Side-chain swaps in a minibinder for an XRE-family regulator

How can a small protein grip a surface where greasy side chains, charged groups and exposed backbone lie close together? Covering the greasy parts is favorable, but each polar group pulled out of water needs a new partner. This is the problem posed by our target, a Micrococcales transcriptional regulator with an XRE-family helix-turn-helix domain. All structures and binding effects here are predicted by computer, not measured at the bench.

Target sequence: MSADAETEETLGSRIRSARELRGLTLRRLASTTGLSSGFISQLENDRSNASVASLKNLATALGVSTAELIEGGIKESRGVLRRADRRSITMADGLTKFILTKAPLRNLEICTADIEPGGSTGAQHYFHGNSQEFVLCLKGRVELYLADEVHILEPGDSIEYVSSTEHGLRNLDRETAEVLWVVSPPTS

Starting 94-residue minibinder: SSRSVTVEYAGISFSVVLEQDENGIVHQYADAKGPGKELKELAIEKVLEEFKDDVDAINKVKDPKEILRLMNQLIEKIADYAANLLELLVELFQ

This is the structural model for those sequences.
């Protein structure tokens, strides 16, 4: 293999790149993960191996999926996802999610949700991660509960929040509403 | 109280229900319809095994409002897991 043909990506290089992108020192990453700075340095230089538990902790702290660390993510387009081929998740509360991102996920989880009149994500949702969430209203009107605040989103309106903040979404209109929902990094 | 989710992919409909009985104990149930008997049986087994400890943890909680919050969180985790599992199993059994 020619050295000029490509730069090899390794588990260690992916850890270092993700850490540097986040502006984290080895010490800060060590503190967050419970690993030593020396061990993380050895991992980054491909001089040690990580247990599954260590990889999961690193992925969480770095805001990436475990799959991205192990496999390096997707190099090529997965092609067009046709509307009819979407996986759907239907909840009892009048909400259907359509998953737009194919597993294994990297940095993003994206879906749309169709929310029938009176439909909702439920009265309370609580997520225990560090993910950033972004909601864009595509059609209709929705009410977003965010902690002790209420926000009305009309088509084109967006809001972002941390997934650990209590939140919920409701359709108060007489027509089906549609939202785009983005989470980064993907929830477990 | 009851929470349910249905995941659909490749002609398979996979459902999970989290339900409180008359004593307030939360149970999980799974069922699948569509082609692929072995695929469906494995999907049911894997989902129920994956979340058994989560259900047990909910059943140690006393506050009714907290139980409902945890059930809502869990059904979403189950939905995401099941959607990914179903896609994987369809690919493996083709």
């Amino acid at each position: 293999m020619s050295a000029d043909a490509e730069t090899e990506e390794t588990l260690g290089s992916r850890i270092r790149s993700a850490r540097e992108l986040r502006g984290l020192t080895l010490r800060r990453l060590a503190s967050t993960t419970g690993l030593s700075s020396g061990f993380i340095s050895q991992l980054e230089n491909d001089r040690s191996n990580a247990s599954v538990a260590s990889l999961k902790n690193l992925a969480t702290a770095l805001g990436v999926s475990t799959a991205e660390l192990i496999e390096g993510g997707i190099k090529e387009s997965r092609g067009v996802l046709r509307r009819a081929d979407r996986r759907s998740i239907t909840m009892a509360d009048g909400l259907t999610k359509f998953i737009l991102t194919k597993a294994p996920l990297r940095n993003l989880e994206i879906c749309t949700a169709d929310i029938e009149p009176g439909g909702s994500t439920g009265a309370q949702h609580y997520f225990h991660g560090n993910s950033q969430e972004f909601v864009l209203c595509l059609k209709g009107r929705v009410e977003l509960y965010l902690a002790d605040e209420v926000h009305i989103l009309e088509p084109g309106d967006s809001i972002e929040y941390v997934s650990s903040t209590e939140h919920g979404l409701r359709n108060l209109d007489r027509e089906t509403a549609e939202v785009l929902w983005v989470v980064s990094p993907p929830t477990s | 109280s009851s929470r349910s989710v249905t995941v659909e992919y490749a002609g398979i409909s996979f459902s999970v229900v989290l339900e409180q009985d008359e004593n307030g104990i939360v149970h999980q149930y799974a069922d699948a319809k569509g082609p692929g008997k072995e695929l469906k049986e494995l999907a049911i087994e894997k989902v129920l095994e994956e979340f058994k400890d989560d259900v047990d943890a909910i059943n140690k909680v006393k506050d009714p409002k907290e139980i409902l919050r945890l059930m809502n969180q869990l059904i979403e985790k189950i939905a995401d897991y099941a959607a990914n599992l179903l896609e994987l199993l369809v690919e493996l059994f083709q």

The binder meets the target with its first strand and second helix. Each mutant is built from, and compared with, the best design so far, called the current lead. Swaps always refer to the binder.

Q: What does E8L+D80K+N84Q do to the starting design?

A: It brings a predicted loss, with no reliable bound model. Originally, binder D80 forms a salt bridge with target K97, and binder N84 hydrogen-bonds to target R87. A lysine at 80 might repel K97, but the swaps cannot be judged separately.

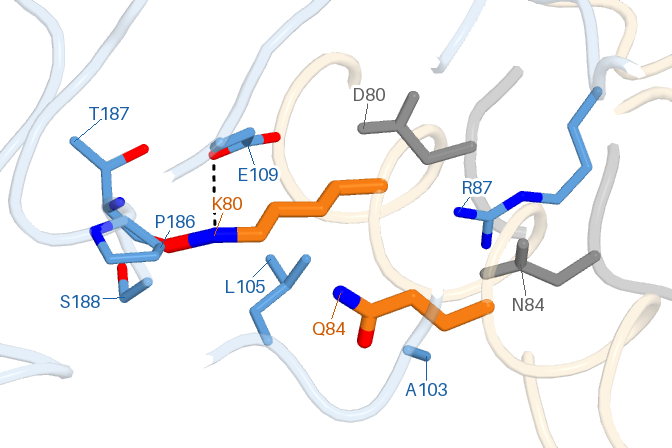
D80K and N84Q near target R87, E109 and S188, with old side chains gray, new ones orange and target residues blue. Dashes in these pictures mark polar contacts in a single prediction; the description keeps to bonds found in a majority of the models.

Q: How does E8S+I75W fare?

A: It is expected to hurt badly, and again the binder cannot be placed reliably. Binder E8 bonds to target S88 through its backbone, which serine could also do. Binder I75 only grazes target M91, and tryptophan may be too bulky there.

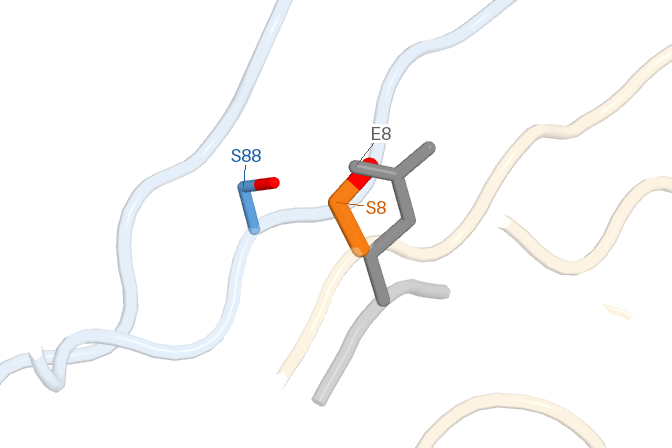
E8S beside target S88.

Q: What about E87Q, on the second helix?

A: This is a predicted gain and becomes the current lead. The glutamate's salt bridge with target R87 gives way to a hydrogen bond. Glutamine also lies against target K102 and A103 and bonds to the A103 backbone. An amide can both donate and accept hydrogen bonds, which probably suits this mix of arginine and backbone.

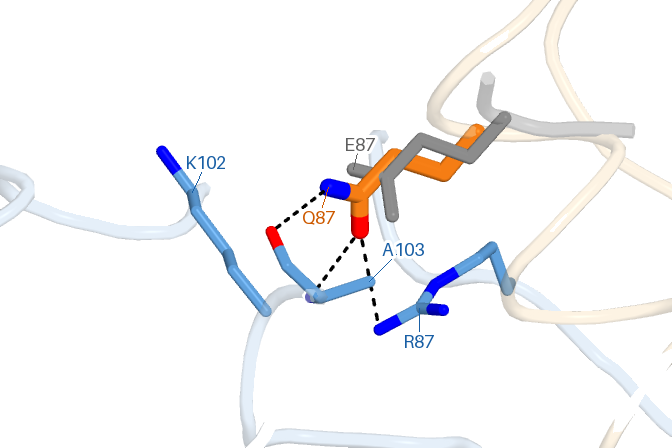
E87Q with target R87, K102 and A103.

Q: What follows from Y9W+R69W+E76F?

A: A large predicted loss follows. Binder W9 spreads from target R87 onto D85 and R86, and binder W69 reaches target H125 and F127. Binder F76 gives up a salt bridge with target K97 but adds contact with T121 and Y126. The broader contact does not explain the loss.

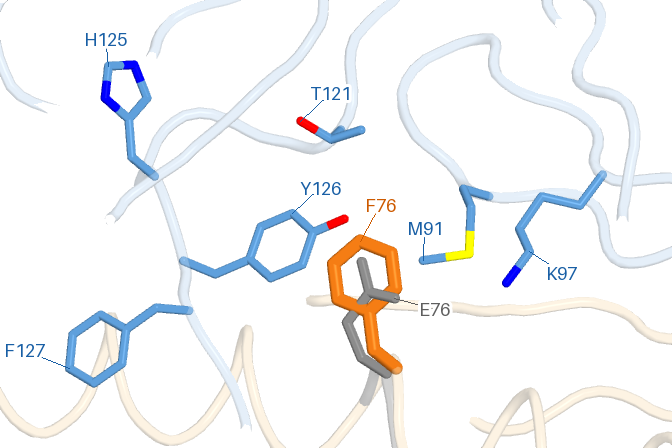
E76F among target M91, K97, T121 and Y126.

Q: Where does E8S+Y9L+L88I land?

A: It falls below the current lead in predicted binding. Binder S8 keeps the backbone bond and L9 still touches target R87, but binder I88 loses leucine's contact with target A103. Either that or the missing aromatic ring at 9 could be responsible.

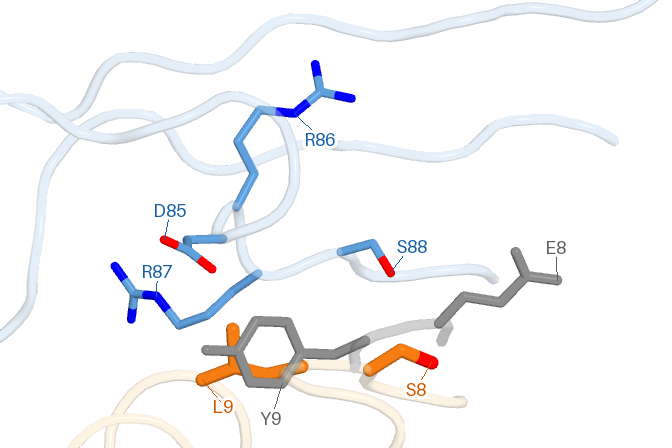
Y9L and E8S along target D85, R86, R87 and S88.

Q: Does E8Y+A79Q+D80Y help or hurt?

A: It is expected to hurt. Binder Y80 removes a negative charge near target E109 and hydrogen-bonds to K97, while binder Q79 still meets target I89. However, binder E76 loses contact with target M91, as do binder Q87 and L88 with target A103. The larger side chains may nudge the helix away.

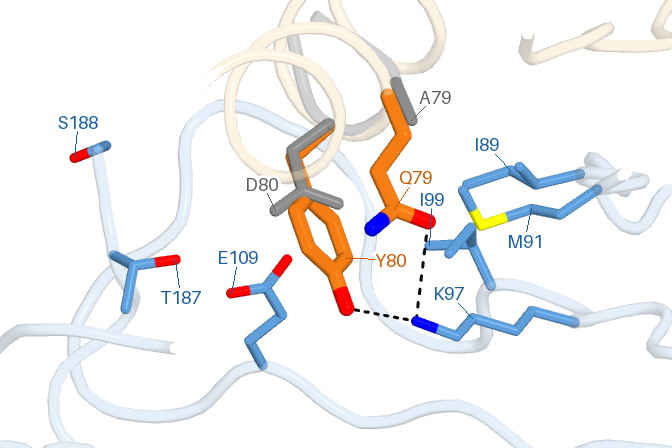
D80Y and A79Q near target I89, K97 and E109.

Q: What is the effect of Y9E+N84Y?

A: Predicted binding drops steeply, and no trustworthy complex emerges. In the current lead, binder Y9 rests against target R87 and binder N84 hydrogen-bonds to it. Replacing both plausibly disrupts the fit around that arginine.

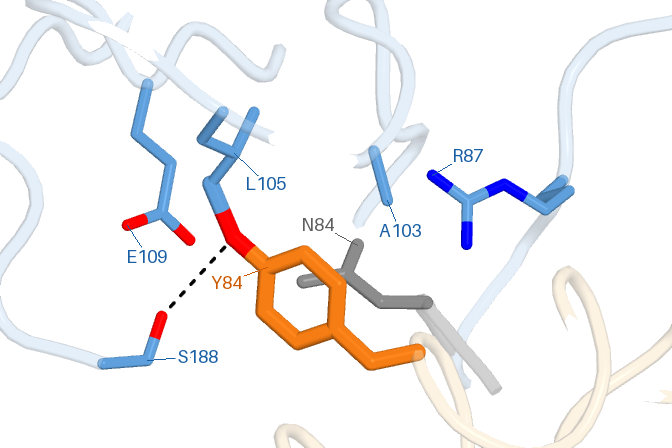
N84Y near target R87, A103 and S188.

Q: How does A83S+Q87E compare?

A: It gives a predicted loss. Binder S83 adds a hydrogen bond to target R87 and binder E87 restores the salt bridge, but glutamine's contacts with target K102 and A103 disappear. Binder A79 and L88 also lose their packing. This fits a preference for the amide at 87, though serine may contribute.

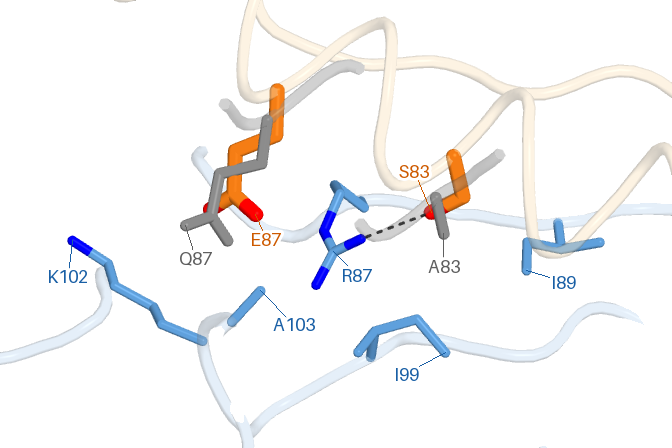
Q87E and A83S with target R87, I89, K102 and A103.

Q: What happens with R3K+E8D+E76H?

A: The mutant is expected to help, and all three swaps join E87Q in the current lead. Binder K3 gains a salt bridge with target D93 and a hydrogen bond to Q124, while binder D8 keeps its backbone bond. Binder H76 stays on target M91, trading the K97 salt bridge for contact with T121 and Y126 and a hydrogen bond to the T121 backbone. Phenylalanine touches the same residues without that bond, so a polar ring may fit better, although neither is tested alone. Strand pairing also extends to binder S4 and target A92.

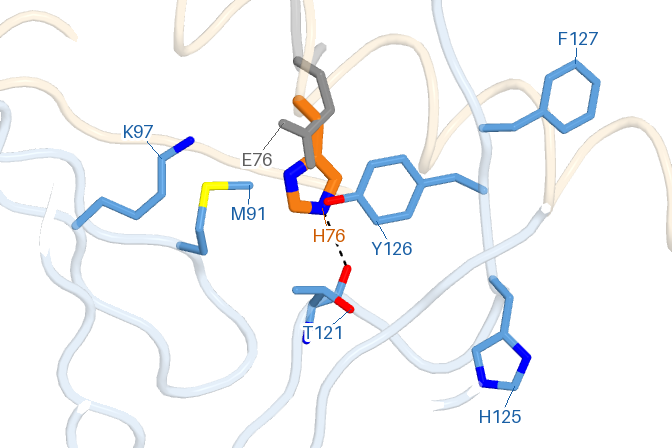
E76H among target M91, K97, T121 and Y126.

Q: And D8I+Q87F?

A: The result is a predicted loss. Binder I8 preserves the backbone pairing. Binder F87 still touches target R87 and A103, but its ring cannot supply glutamine's hydrogen bonds, a likely cost. The backbone of binder A83 also releases target R87.

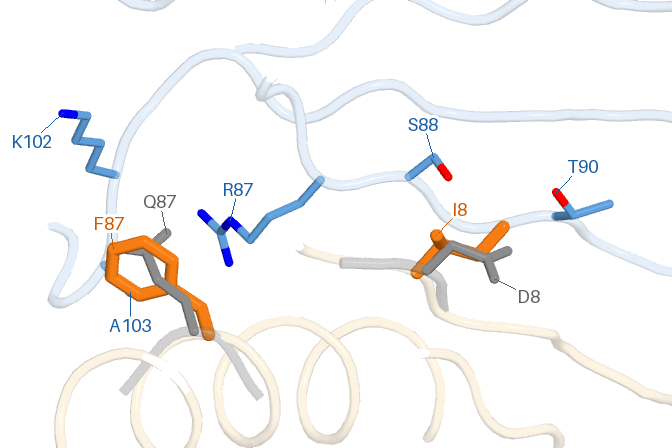
Q87F and D8I near target R87, S88, K102 and A103.

Q: What does Y9R do alone?

A: It is expected to hurt severely. Like tyrosine, binder R9 lies against target R87, but it brings positive charges together, and binder Q87 loses its bond to the target A103 backbone. Repulsion may contribute, yet mutants carrying tryptophan, leucine or glutamate here also fall short, suggesting a fit particular to tyrosine.

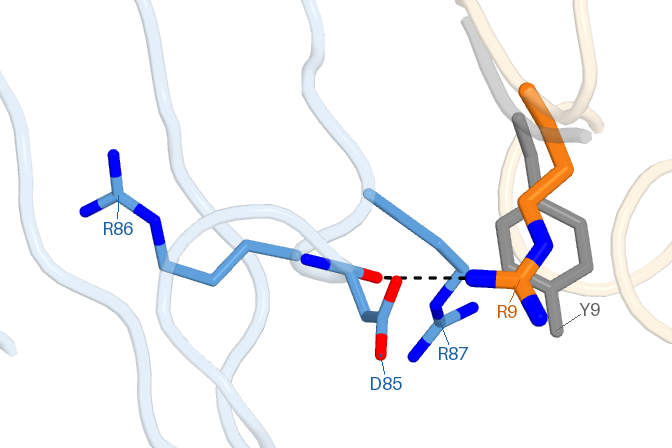
Y9R beside target D85, R86 and R87.

Q: How does V5T+A83D+L88M turn out?

A: Modelled binding weakens. Binder T5 adds a bond to the target T90 backbone, and binder D83 forms a salt bridge with target R87. That arginine, however, loses its hydrogen bonds to binder N84 and the backbone at 83, while binder M88 fails to hold target A103. The new polar contacts may not repay those lost.

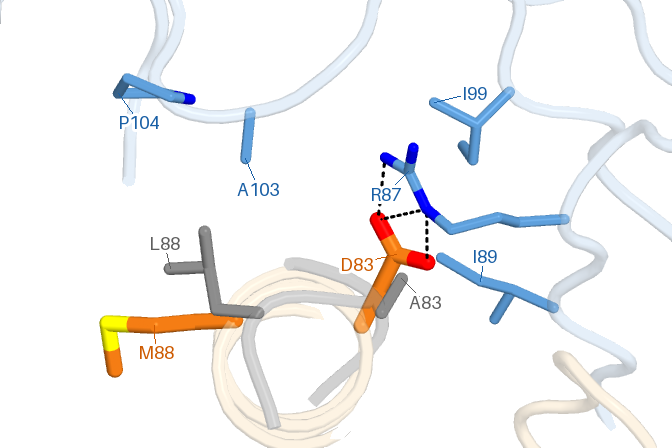
A83D and L88M near target R87, I89 and A103.

Q: What comes of K3N?

A: Predicted binding is essentially unchanged, so the current lead keeps lysine. Asparagine loses the links to target D93 and Q124, which apparently add little, perhaps because water competes for them. This hints that the earlier three-swap gain owes more to another position.

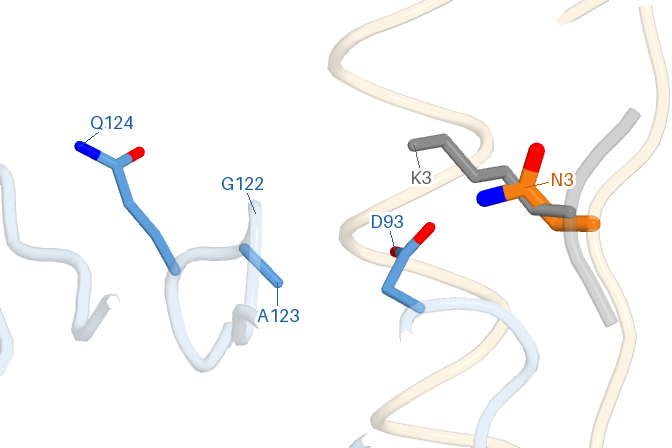
K3N near target D93 and Q124.

Q: What does V5F+Q28M bring?

A: It brings a predicted gain, and both swaps are kept. Binder V5 touches target M91, whereas F5 spans both I89 and M91, and binder V7 now meets target I89 too. Binder position 28 has no lasting target contact before or after. Fuller cover of the greasy patch is the likelier cause, though an indirect effect of M28 remains possible.

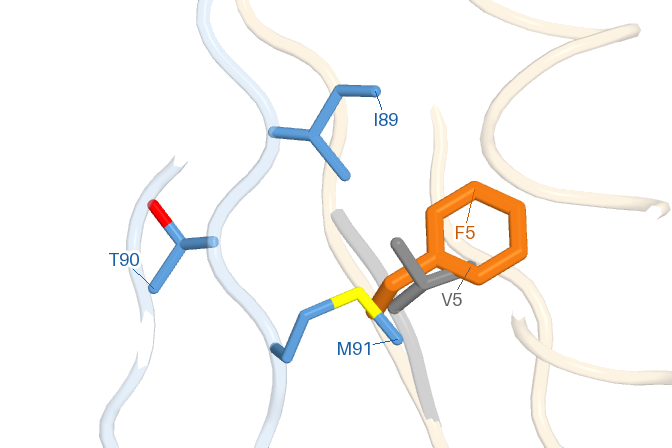
V5F with target I89, T90 and M91, the old binder overlaid on the new pose.

Q: What about L92Q?

A: The predicted effect is neutral, and the current lead stands. Neither side chain at this position, near the end of the binder's helix, engages the target consistently.

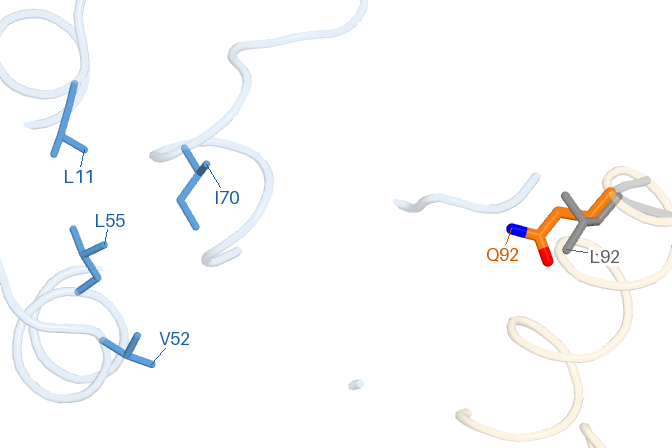
L92Q shown with target L11, V52, L55 and I70.

The best design overall carries R3K+V5F+E8D+Q28M+E76H+E87Q. It shows a large predicted gain over the start, with a confidently modelled interface.

Final sequence: SSKSFTVDYAGISFSVVLEQDENGIVHMYADAKGPGKELKELAIEKVLEEFKDDVDAINKVKDPKEILRLMNQLIHKIADYAANLLQLLVELFQ

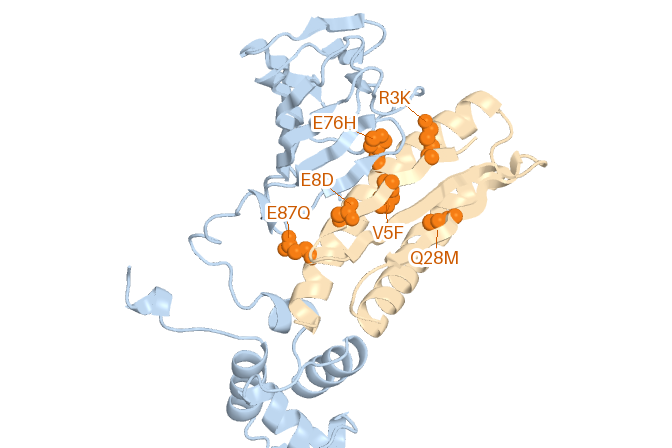
The whole final complex, with the target pale blue, the binder pale orange and side chains that differ from the start as orange spheres.

What, then, does this target want? The predictions favor a strand whose positions 4, 6 and 8 pair backbone to backbone with target A92, T90 and S88. Between them, hydrophobic binder residues F5 and V7 cover the patch formed by target I89 and M91. On the helix, they favor a polar ring such as histidine at 76, facing target M91, T121 and Y126, and retain binder D80 opposite target K97 and binder L88 against target A103.

Around target R87, the favored binder side chains are neutral: tyrosine at 9, asparagine at 84 and glutamine at 87. Single swaps support the choices at 9 and 87, while the rest lean on combined mutants. The predictions discourage arginine at 9, glutamate at 87 and, less certainly, larger side chains at binder positions 75, 79, 80, 83 and 84. An added salt bridge or a wider contact does not by itself promise a predicted gain.